# A minibinder for a transport-associated OB domain

The target is the transport-associated OB type 1 domain-containing protein of Campylobacter ureolyticus, possibly just one domain of it.

Target sequence: MNKIKAKVTNIKECGDLSHLFLDSCIGNLSLVMLSADFDIGDEIEIGFKESVVAVLVGKCDTLSYSNQIKVIINLVEMGEILTKICGIYKSSNVEIISLITTNSAKRLNLKSGDEATFLIKATDMFVV

Starting binder, 64 residues: SITIMKKRRLLKQMQAAKTDEEKTRVYREYRAVVQGYEDSGEDSPTVNIIIHDVTNRIGYILNQ

This is the structural model for those sequences.
């Protein structure tokens, strides 16, 4: 599981939902969670599964993903069905893992050294 | 409200659970919260997001 330390920079609430906005060593992030008593300035740790990390090759500015993390692919480990992709965020050297289907990895022709963007929905991140 | 109190109890227990007994108790409270949301008849997509969040957190806790 991916884990990142972050600081709460803004909070929007509606009903039982909170939308947290975060500053981290991999850039600005956000997540949606069951409402809780957080304050701006709180230091937290967030988690997200490798399986919810999508991969974009190339550029697109018309995506609904709130979390878009530019990485350099360090390792591609292909299995029969699933492929593990390790991406490195340049400025902090933080490792992020994506798990996608091997069919998708082959179609995208992912290789070590390639630039990519890792995509995670705000609803797929959580506080640990 | 009773629902608010159940949510606060679950969140505090999730933060504190370390022993197998505590994790089992947290799992039971998690199931009670999920059932309460399902019984409420609220907006199904919103309930699904809440359930998704607490399910991810309980999965993390149980694997520690």
């Amino acid at each position: 599981m991916n884990k990142i330390k972050a600081k709460v920079t803004n909070i929007k609430e509606c009903g039982d939902l909170s939308h947290l906005f975060l500053d981290s060593c991999i850039g600005n992030l956000s997540l949606v969670m069951l409402s809780a008593d957080f304050d701006i300035g709180d230091e937290i740790e967030i988690g997200f599964k490798e399986s919810v990390v999508a991969v974009l090759v190339g550029k697109c500015d018309t995506l609904s993903y709130s979390n878009q993390i530019k990485v350099i692919i360090n390792l591609v480990e292909m299995g029969e069905i699933l492929t593990k992709i390790c991406g490195i965020y340049k400025s902090s050297n933080v490792e992020i893992i994506s798990l996608i289907t091997t069919n998708s990895a082959k179609r995208l022709n992912l290789k070590s050294g390639d630039e990519a963007t890792f995509l995670i929905k705000a609803t797929d991140m959580f506080v640990v | 409200s009773i629902t608010i109190m159940k949510k606060r109890r679950l969140l505090k227990q999730m933060q504190a659970a370390k022993t197998d007994e505590e994790k089992t108790r947290v799992y039971r409270e998690y199931r009670a919260v999920v059932q309460g949301y399902e019984d409420s008849g609220e907006d199904s997509p919103t309930v699904n997001i809440i359930i998704h969040d607490v399910t991810n957190r309980i999965g993390y806790i149980l694997n520690q």

The site spans the target's strand residues Leu17, Met33 and Leu34, its helical Thr123 and Asp124, and loop residues such as its Asp16 and Phe126. The binder lays helix 3 across this surface, with helix 1 alongside. Every structure and outcome here is computed, and none has been tested by experiment.

Each variant is made from, and compared with, the parent sequence, meaning the best design so far. Residues belong to the binder unless marked as the target's.

## The middle of helix 3

Q: If alanine in place of Ile50 were adopted, would it be worth keeping?

A: No, predicted binding declines sharply. Ile50 rests against the target's Leu17 and Leu34, and with alanine the binder cannot be placed reliably. A methyl group is probably too small to cover this hydrophobic patch.

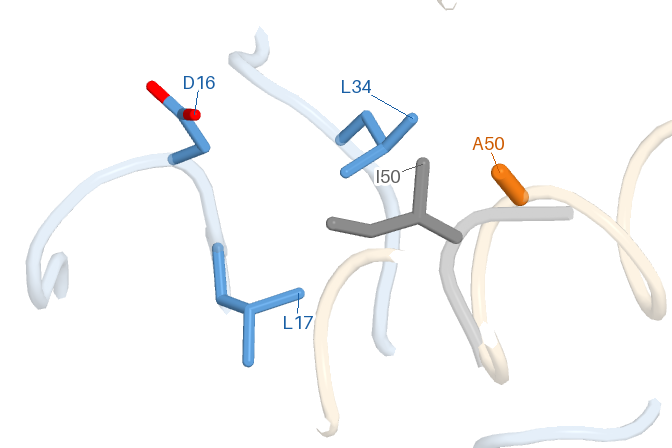
Alanine in place of Ile50, with the old side chain gray, the new one orange, and the target's Asp16, Leu17 and Leu34 blue. In every panel, a dashed line is a polar contact in that particular model; the description keeps to bonds found in a majority of the models.

Q: What is the predicted binding consequence of tryptophan in place of Asn56?

A: Decline, and a large one. Asn56 lies against the target's Phe126, whereas the variant has no dependable bound arrangement. An aromatic neighbour might seem to invite another ring, but tryptophan may not fit here.

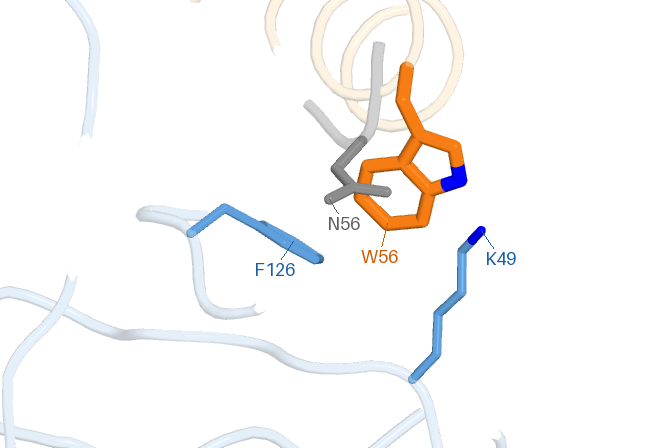
Tryptophan in place of Asn56, with the target's Lys49 and Phe126.

## Helix 1 and the far end of helix 3

Q: Any predicted binding penalty from phenylalanine in place of Leu11?

A: None, and no bonus either, so leucine stays. Leu11 touches the target's Ala36, and the ring also reaches the target's Met33, Phe38 and Val127. Arg8 gains contacts too, but Arg57 loses its packing against the target's Phe126, as does Tyr60 against the target's Lys3. The gains and losses may cancel.

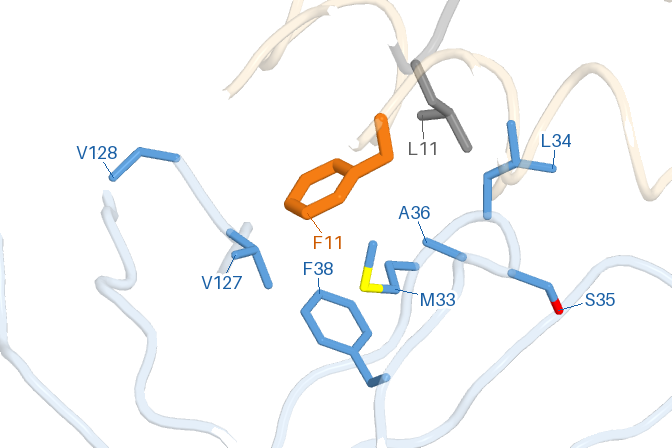
Phenylalanine in place of Leu11, with target residues including Met33, Ala36, Phe38 and Val127.

Q: Is glutamate in place of Gly59 likely to harm binding?

A: No, it is predicted to help, and the edit joins the parent sequence. Glycine has no lasting contact with the target, while glutamate forms a salt bridge with the target's Lys49. That pairing is a plausible cause, and glutamate also suits a helix better than flexible glycine.

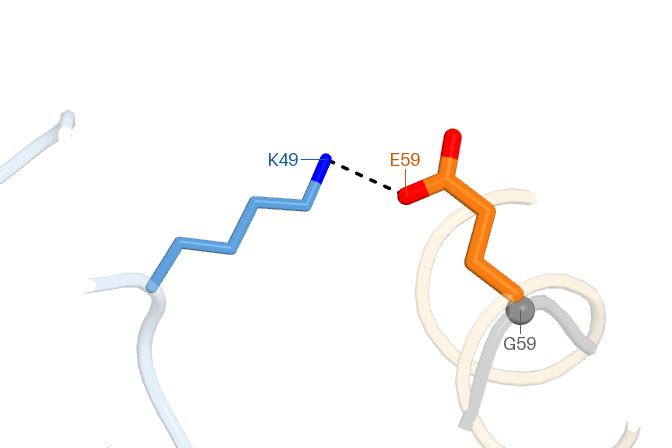
Glutamate in place of Gly59, with the target's Lys49.

## Along helix 3 and its helix 1 flank

Q: Would tryptophan in place of Asp53, together with glutamate in place of Asn56, be worth keeping?

A: No, modelled binding falls steeply, and no trustworthy complex emerges. In the parent sequence, Asp53 touches the target's Met33 and hydrogen bonds to the backbone of its Leu34, while Asn56 meets the target's Phe126. Tryptophan cannot accept that bond and glutamate adds length and charge, so either edit could be responsible.

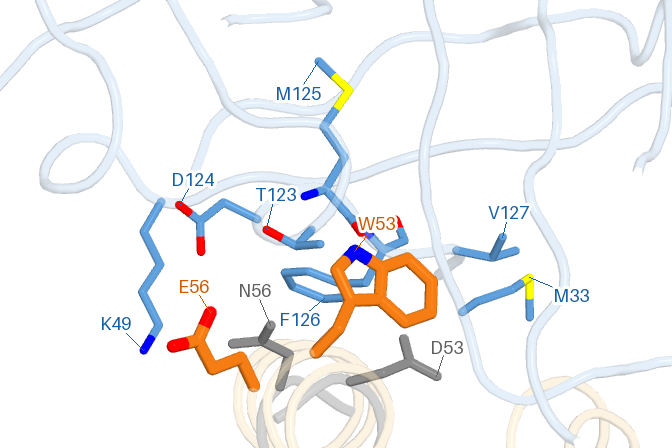
Tryptophan in place of Asp53 and glutamate in place of Asn56, laid onto the parent sequence's pose, with target residues including Met33, Lys49 and Phe126.

Q: What happens to predicted binding with phenylalanine in place of Ile4 and leucine in place of Ile49?

A: Decline. Position 4 loses its contact with the target's Asp37. Leucine keeps isoleucine's contact with the target's Thr123 and adds the target's Leu17 and Val32, but His52 loses its hydrogen bond to the target's Thr123 backbone. The losses may outweigh the extra packing, though the two edits cannot be judged separately.

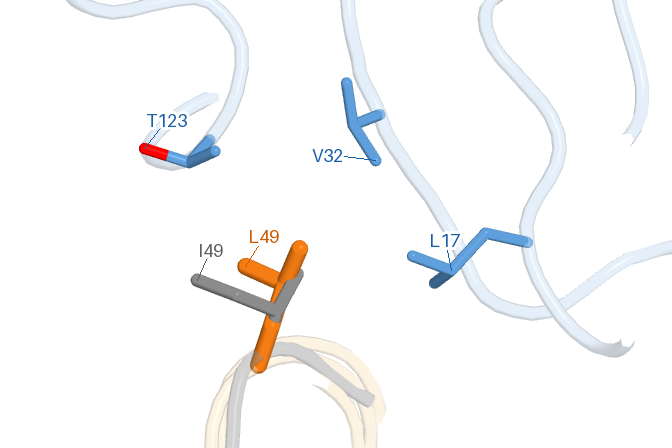
Leucine in place of Ile49, with the target's Leu17, Val32 and Thr123.

Q: Any expected binding penalty from phenylalanine in place of Tyr60?

A: Yes, a penalty is predicted. Both rings lie against the target's Met1 and Val128, so the contacts do not explain it. The only chemical difference is tyrosine's hydroxyl, which presumably contributes something.

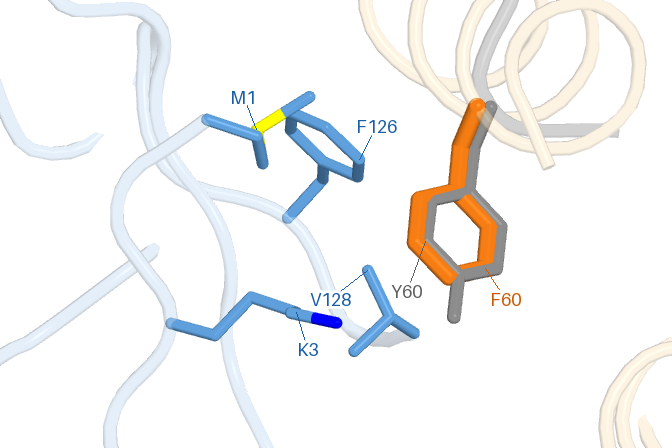
Phenylalanine in place of Tyr60, with the target's Met1, Lys3, Phe126 and Val128.

Q: Are histidine in place of Lys7 and tyrosine in place of Glu59 likely to harm binding together?

A: Yes, the predicted harm is severe, and the binder's placement becomes uncertain. Lys7 forms a salt bridge with the target's Asp16 and touches its Leu34, while Glu59 pairs with the target's Lys49. Largely neutral rings would give up these charge pairs, which may explain the joint effect.

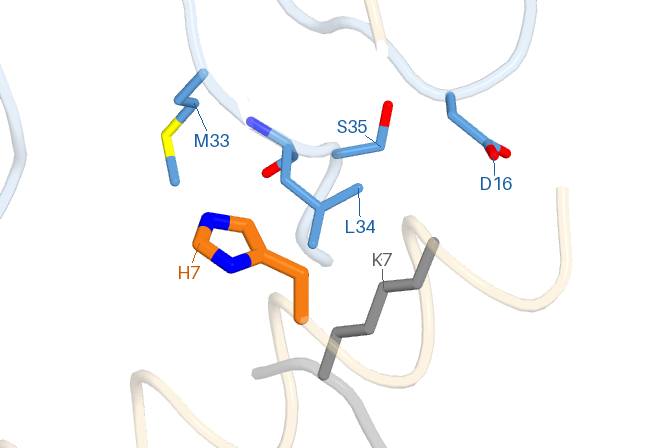
Histidine in place of Lys7, laid onto the parent sequence's pose, with the target's Asp16, Met33, Leu34 and Ser35.

Q: If alanine in place of Asn56 were adopted, would it be worth keeping?

A: No, computed binding drops a long way. Asparagine sits against the target's Phe126, and alanine leaves no convincing docked structure. Since shrinking this side chain fails as enlarging it did, the position probably needs asparagine's particular size and polar amide.

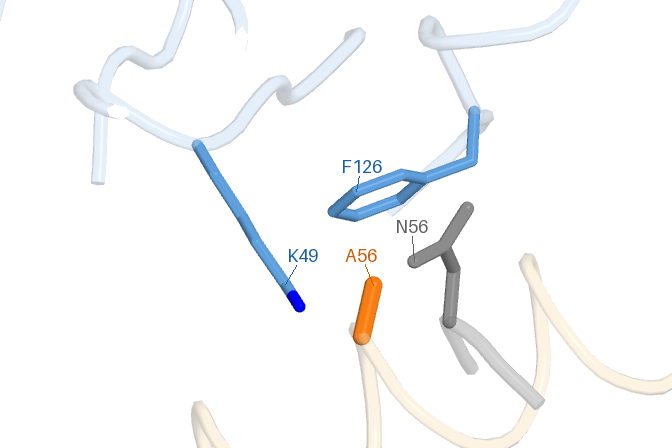
Alanine in place of Asn56, with the target's Lys49 and Phe126.

Q: In brief, what is the predicted binding consequence of leucine in place of Val54?

A: A large decline. Val54 nestles against the target's Leu34, but the variant finds no reliable fit. Both residues are hydrophobic, so leucine's extra carbon and different branching may crowd a tight spot.

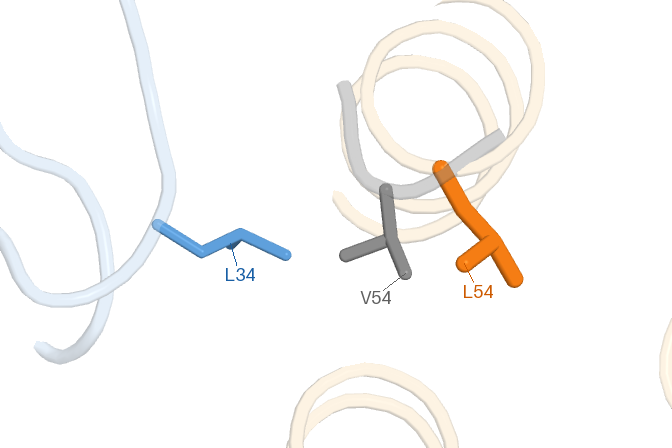
Leucine in place of Val54, with the target's Leu34.

## Around the target's Asp16 and Leu34

Q: Any predicted binding penalty from lysines in place of both Met5 and Arg8?

A: None; the prediction is a bonus, and both edits enter the parent sequence. Position 5 has no persistent target contact before or after. Arg8 touches the target's Ala36 and Phe38, hydrogen bonds to its Asp37 backbone and pairs with its Asp42, whereas Lys8 lies against the target's Leu34.

The binder also shifts. Ile4 reaches the target's Asp16, and Tyr60 hydrogen bonds to the target's Lys3 and touches its Phe126. Lys7 lets go of the target's Asp16 and Leu34, and Tyr37 loses its hydrogen bond to that same aspartate. The benefit may come from this new seating, but neither edit can be credited alone.

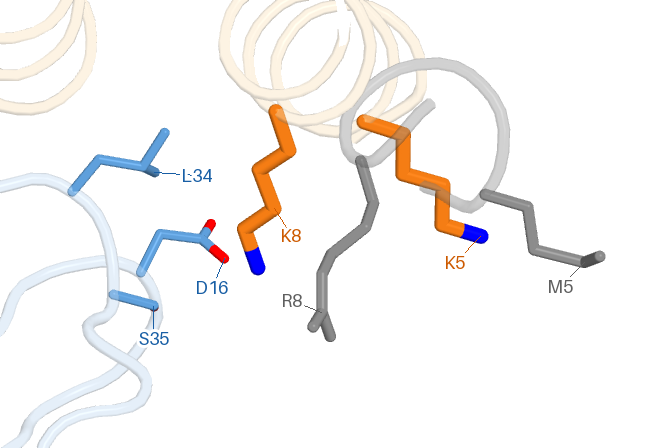
Lysines in place of Met5 and Arg8, with the old binder laid onto the new pose beside the target's Asp16, Leu34 and Ser35.

Q: Is glutamate in place of Asp53 likely to harm binding?

A: Yes, it is expected to be very harmful, leaving the bound position unresolved. Asp53 touches the target's Met33 and hydrogen bonds to its Leu34 backbone. Glutamate has the same charge, so its extra length probably spoils that close geometry.

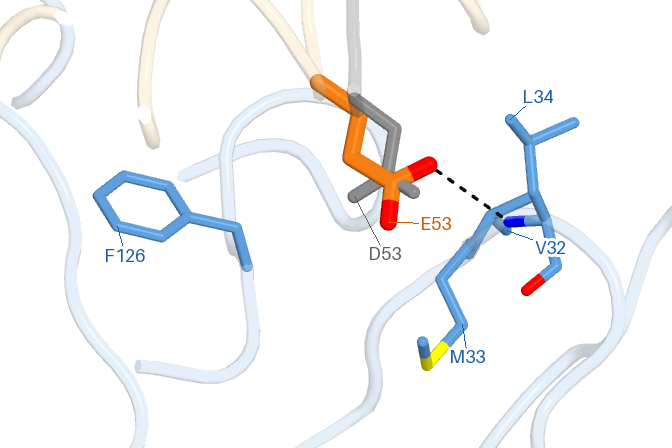
Glutamate in place of Asp53, with the target's Val32, Met33, Leu34 and Phe126.

Q: If isoleucine in place of Lys7 were adopted, would it be worth keeping?

A: Yes, predicted binding improves greatly, and this variant becomes the parent sequence. In the shifted pose, neither residue at position 7 holds a contact with the target. However, neighbouring Lys8 gains a salt bridge with the target's Asp16. Removing an adjacent positive charge may help Lys8 settle there.

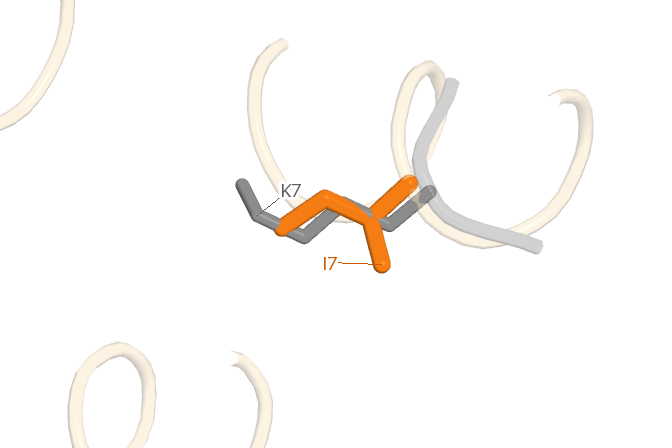
Isoleucine in place of Lys7, with no target residue near enough to draw.

## Helix 3 beside the target's Asp124 and Lys49

Q: What is the predicted binding consequence of lysine in place of His52?

A: Negligible, so histidine stays. His52 hydrogen bonds to the target's Thr123 backbone and its Asp124. Lysine keeps the backbone bond, leans on that threonine and forms a salt bridge with the aspartate, apparently doing an equivalent job.

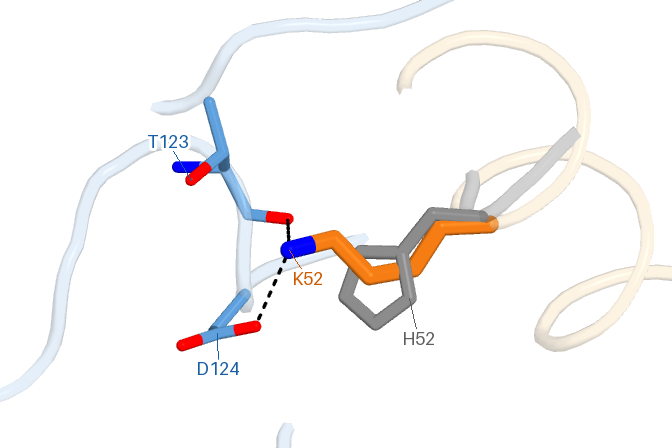
Lysine in place of His52, with the target's Thr123 and Asp124.

Q: Any expected binding penalty from tyrosine in place of Glu59 on its own?

A: Yes, there is a predicted penalty. Glu59 by now only grazes the target's Lys49, and tyrosine finds no stable partner. Tyr60 also loses its hydrogen bond to the target's Lys3. Glutamate may still offer a loose electrostatic attraction or help position its neighbour.

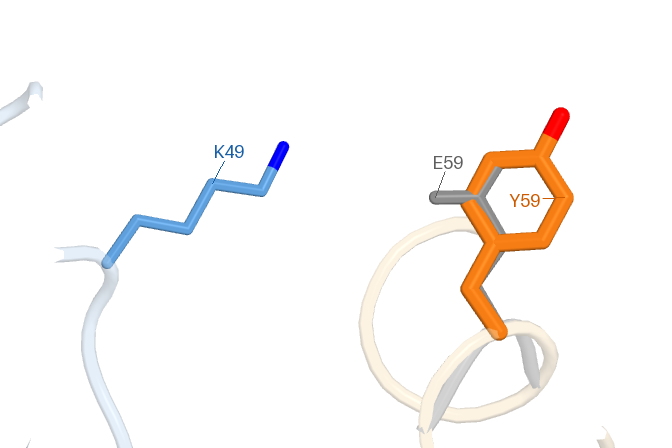
Tyrosine in place of Glu59, with the target's Lys49.

Q: Are phenylalanine in place of Asn56 and lysine in place of Tyr60 likely to harm binding together?

A: Yes, modelled binding suffers badly, with no credible placement on the target. In the parent sequence, Asn56 hydrogen bonds to the target's Lys49 and touches its Phe126. Tyr60 lies against the target's Met1, Lys3 and Val128 and hydrogen bonds to that lysine. Phenylalanine lacks the amide, and a new lysine could be repelled by the target's Lys3, though their shares of the damage are unknown.

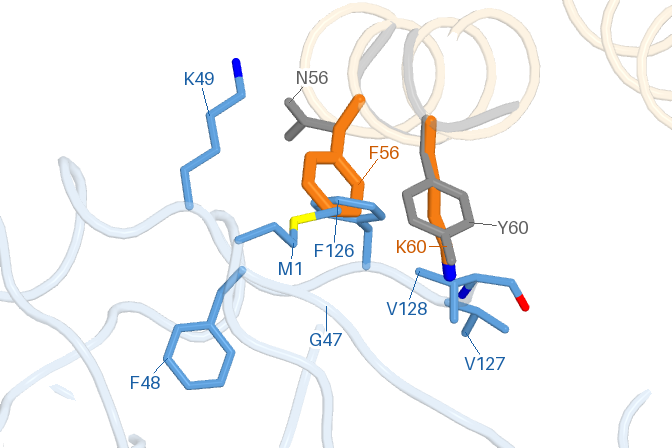
Phenylalanine in place of Asn56 and lysine in place of Tyr60, laid onto the parent sequence's pose, with target residues including Met1, Lys49, Phe126 and Val128.

## The whole interface

The best design carries Lys5, Ile7, Lys8 and Glu59. It is predicted to bind far better than the starting binder, and its interface is modelled with confidence.

Best sequence: SITIKKIKRLLKQMQAAKTDEEKTRVYREYRAVVQGYEDSGEDSPTVNIIIHDVTNRIEYILNQ

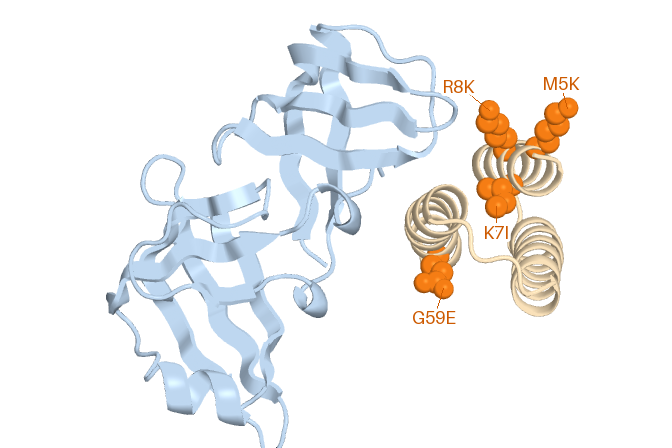
The whole final complex, with the target pale blue, the binder pale orange, and side chains that differ from the start as orange spheres.

The predictions favor an interface carried by a closely fitted helix 3. Hydrophobic Ile50 and Val54 cover the patch formed by the target's Leu17 and Leu34. Short, polar Asp53 meets the target's Leu34 backbone, and Asn56 meets the target's Lys49 and Phe126. Changes of size at these positions are best avoided, since even one added carbon at 53 or 54 is costly.

Around that core, they favor a hydrogen bond donor at 52, either histidine or lysine, glutamate over glycine or tyrosine at 59, and tyrosine with its hydroxyl at 60. On helix 1, they favor Lys8 paired with the target's Asp16, in the company of Lys5 and an uncharged Ile7. Extra packing alone is a poor guide, because the variants that add it at 11 or 49 give up other helix 3 contacts and bring no predicted gain.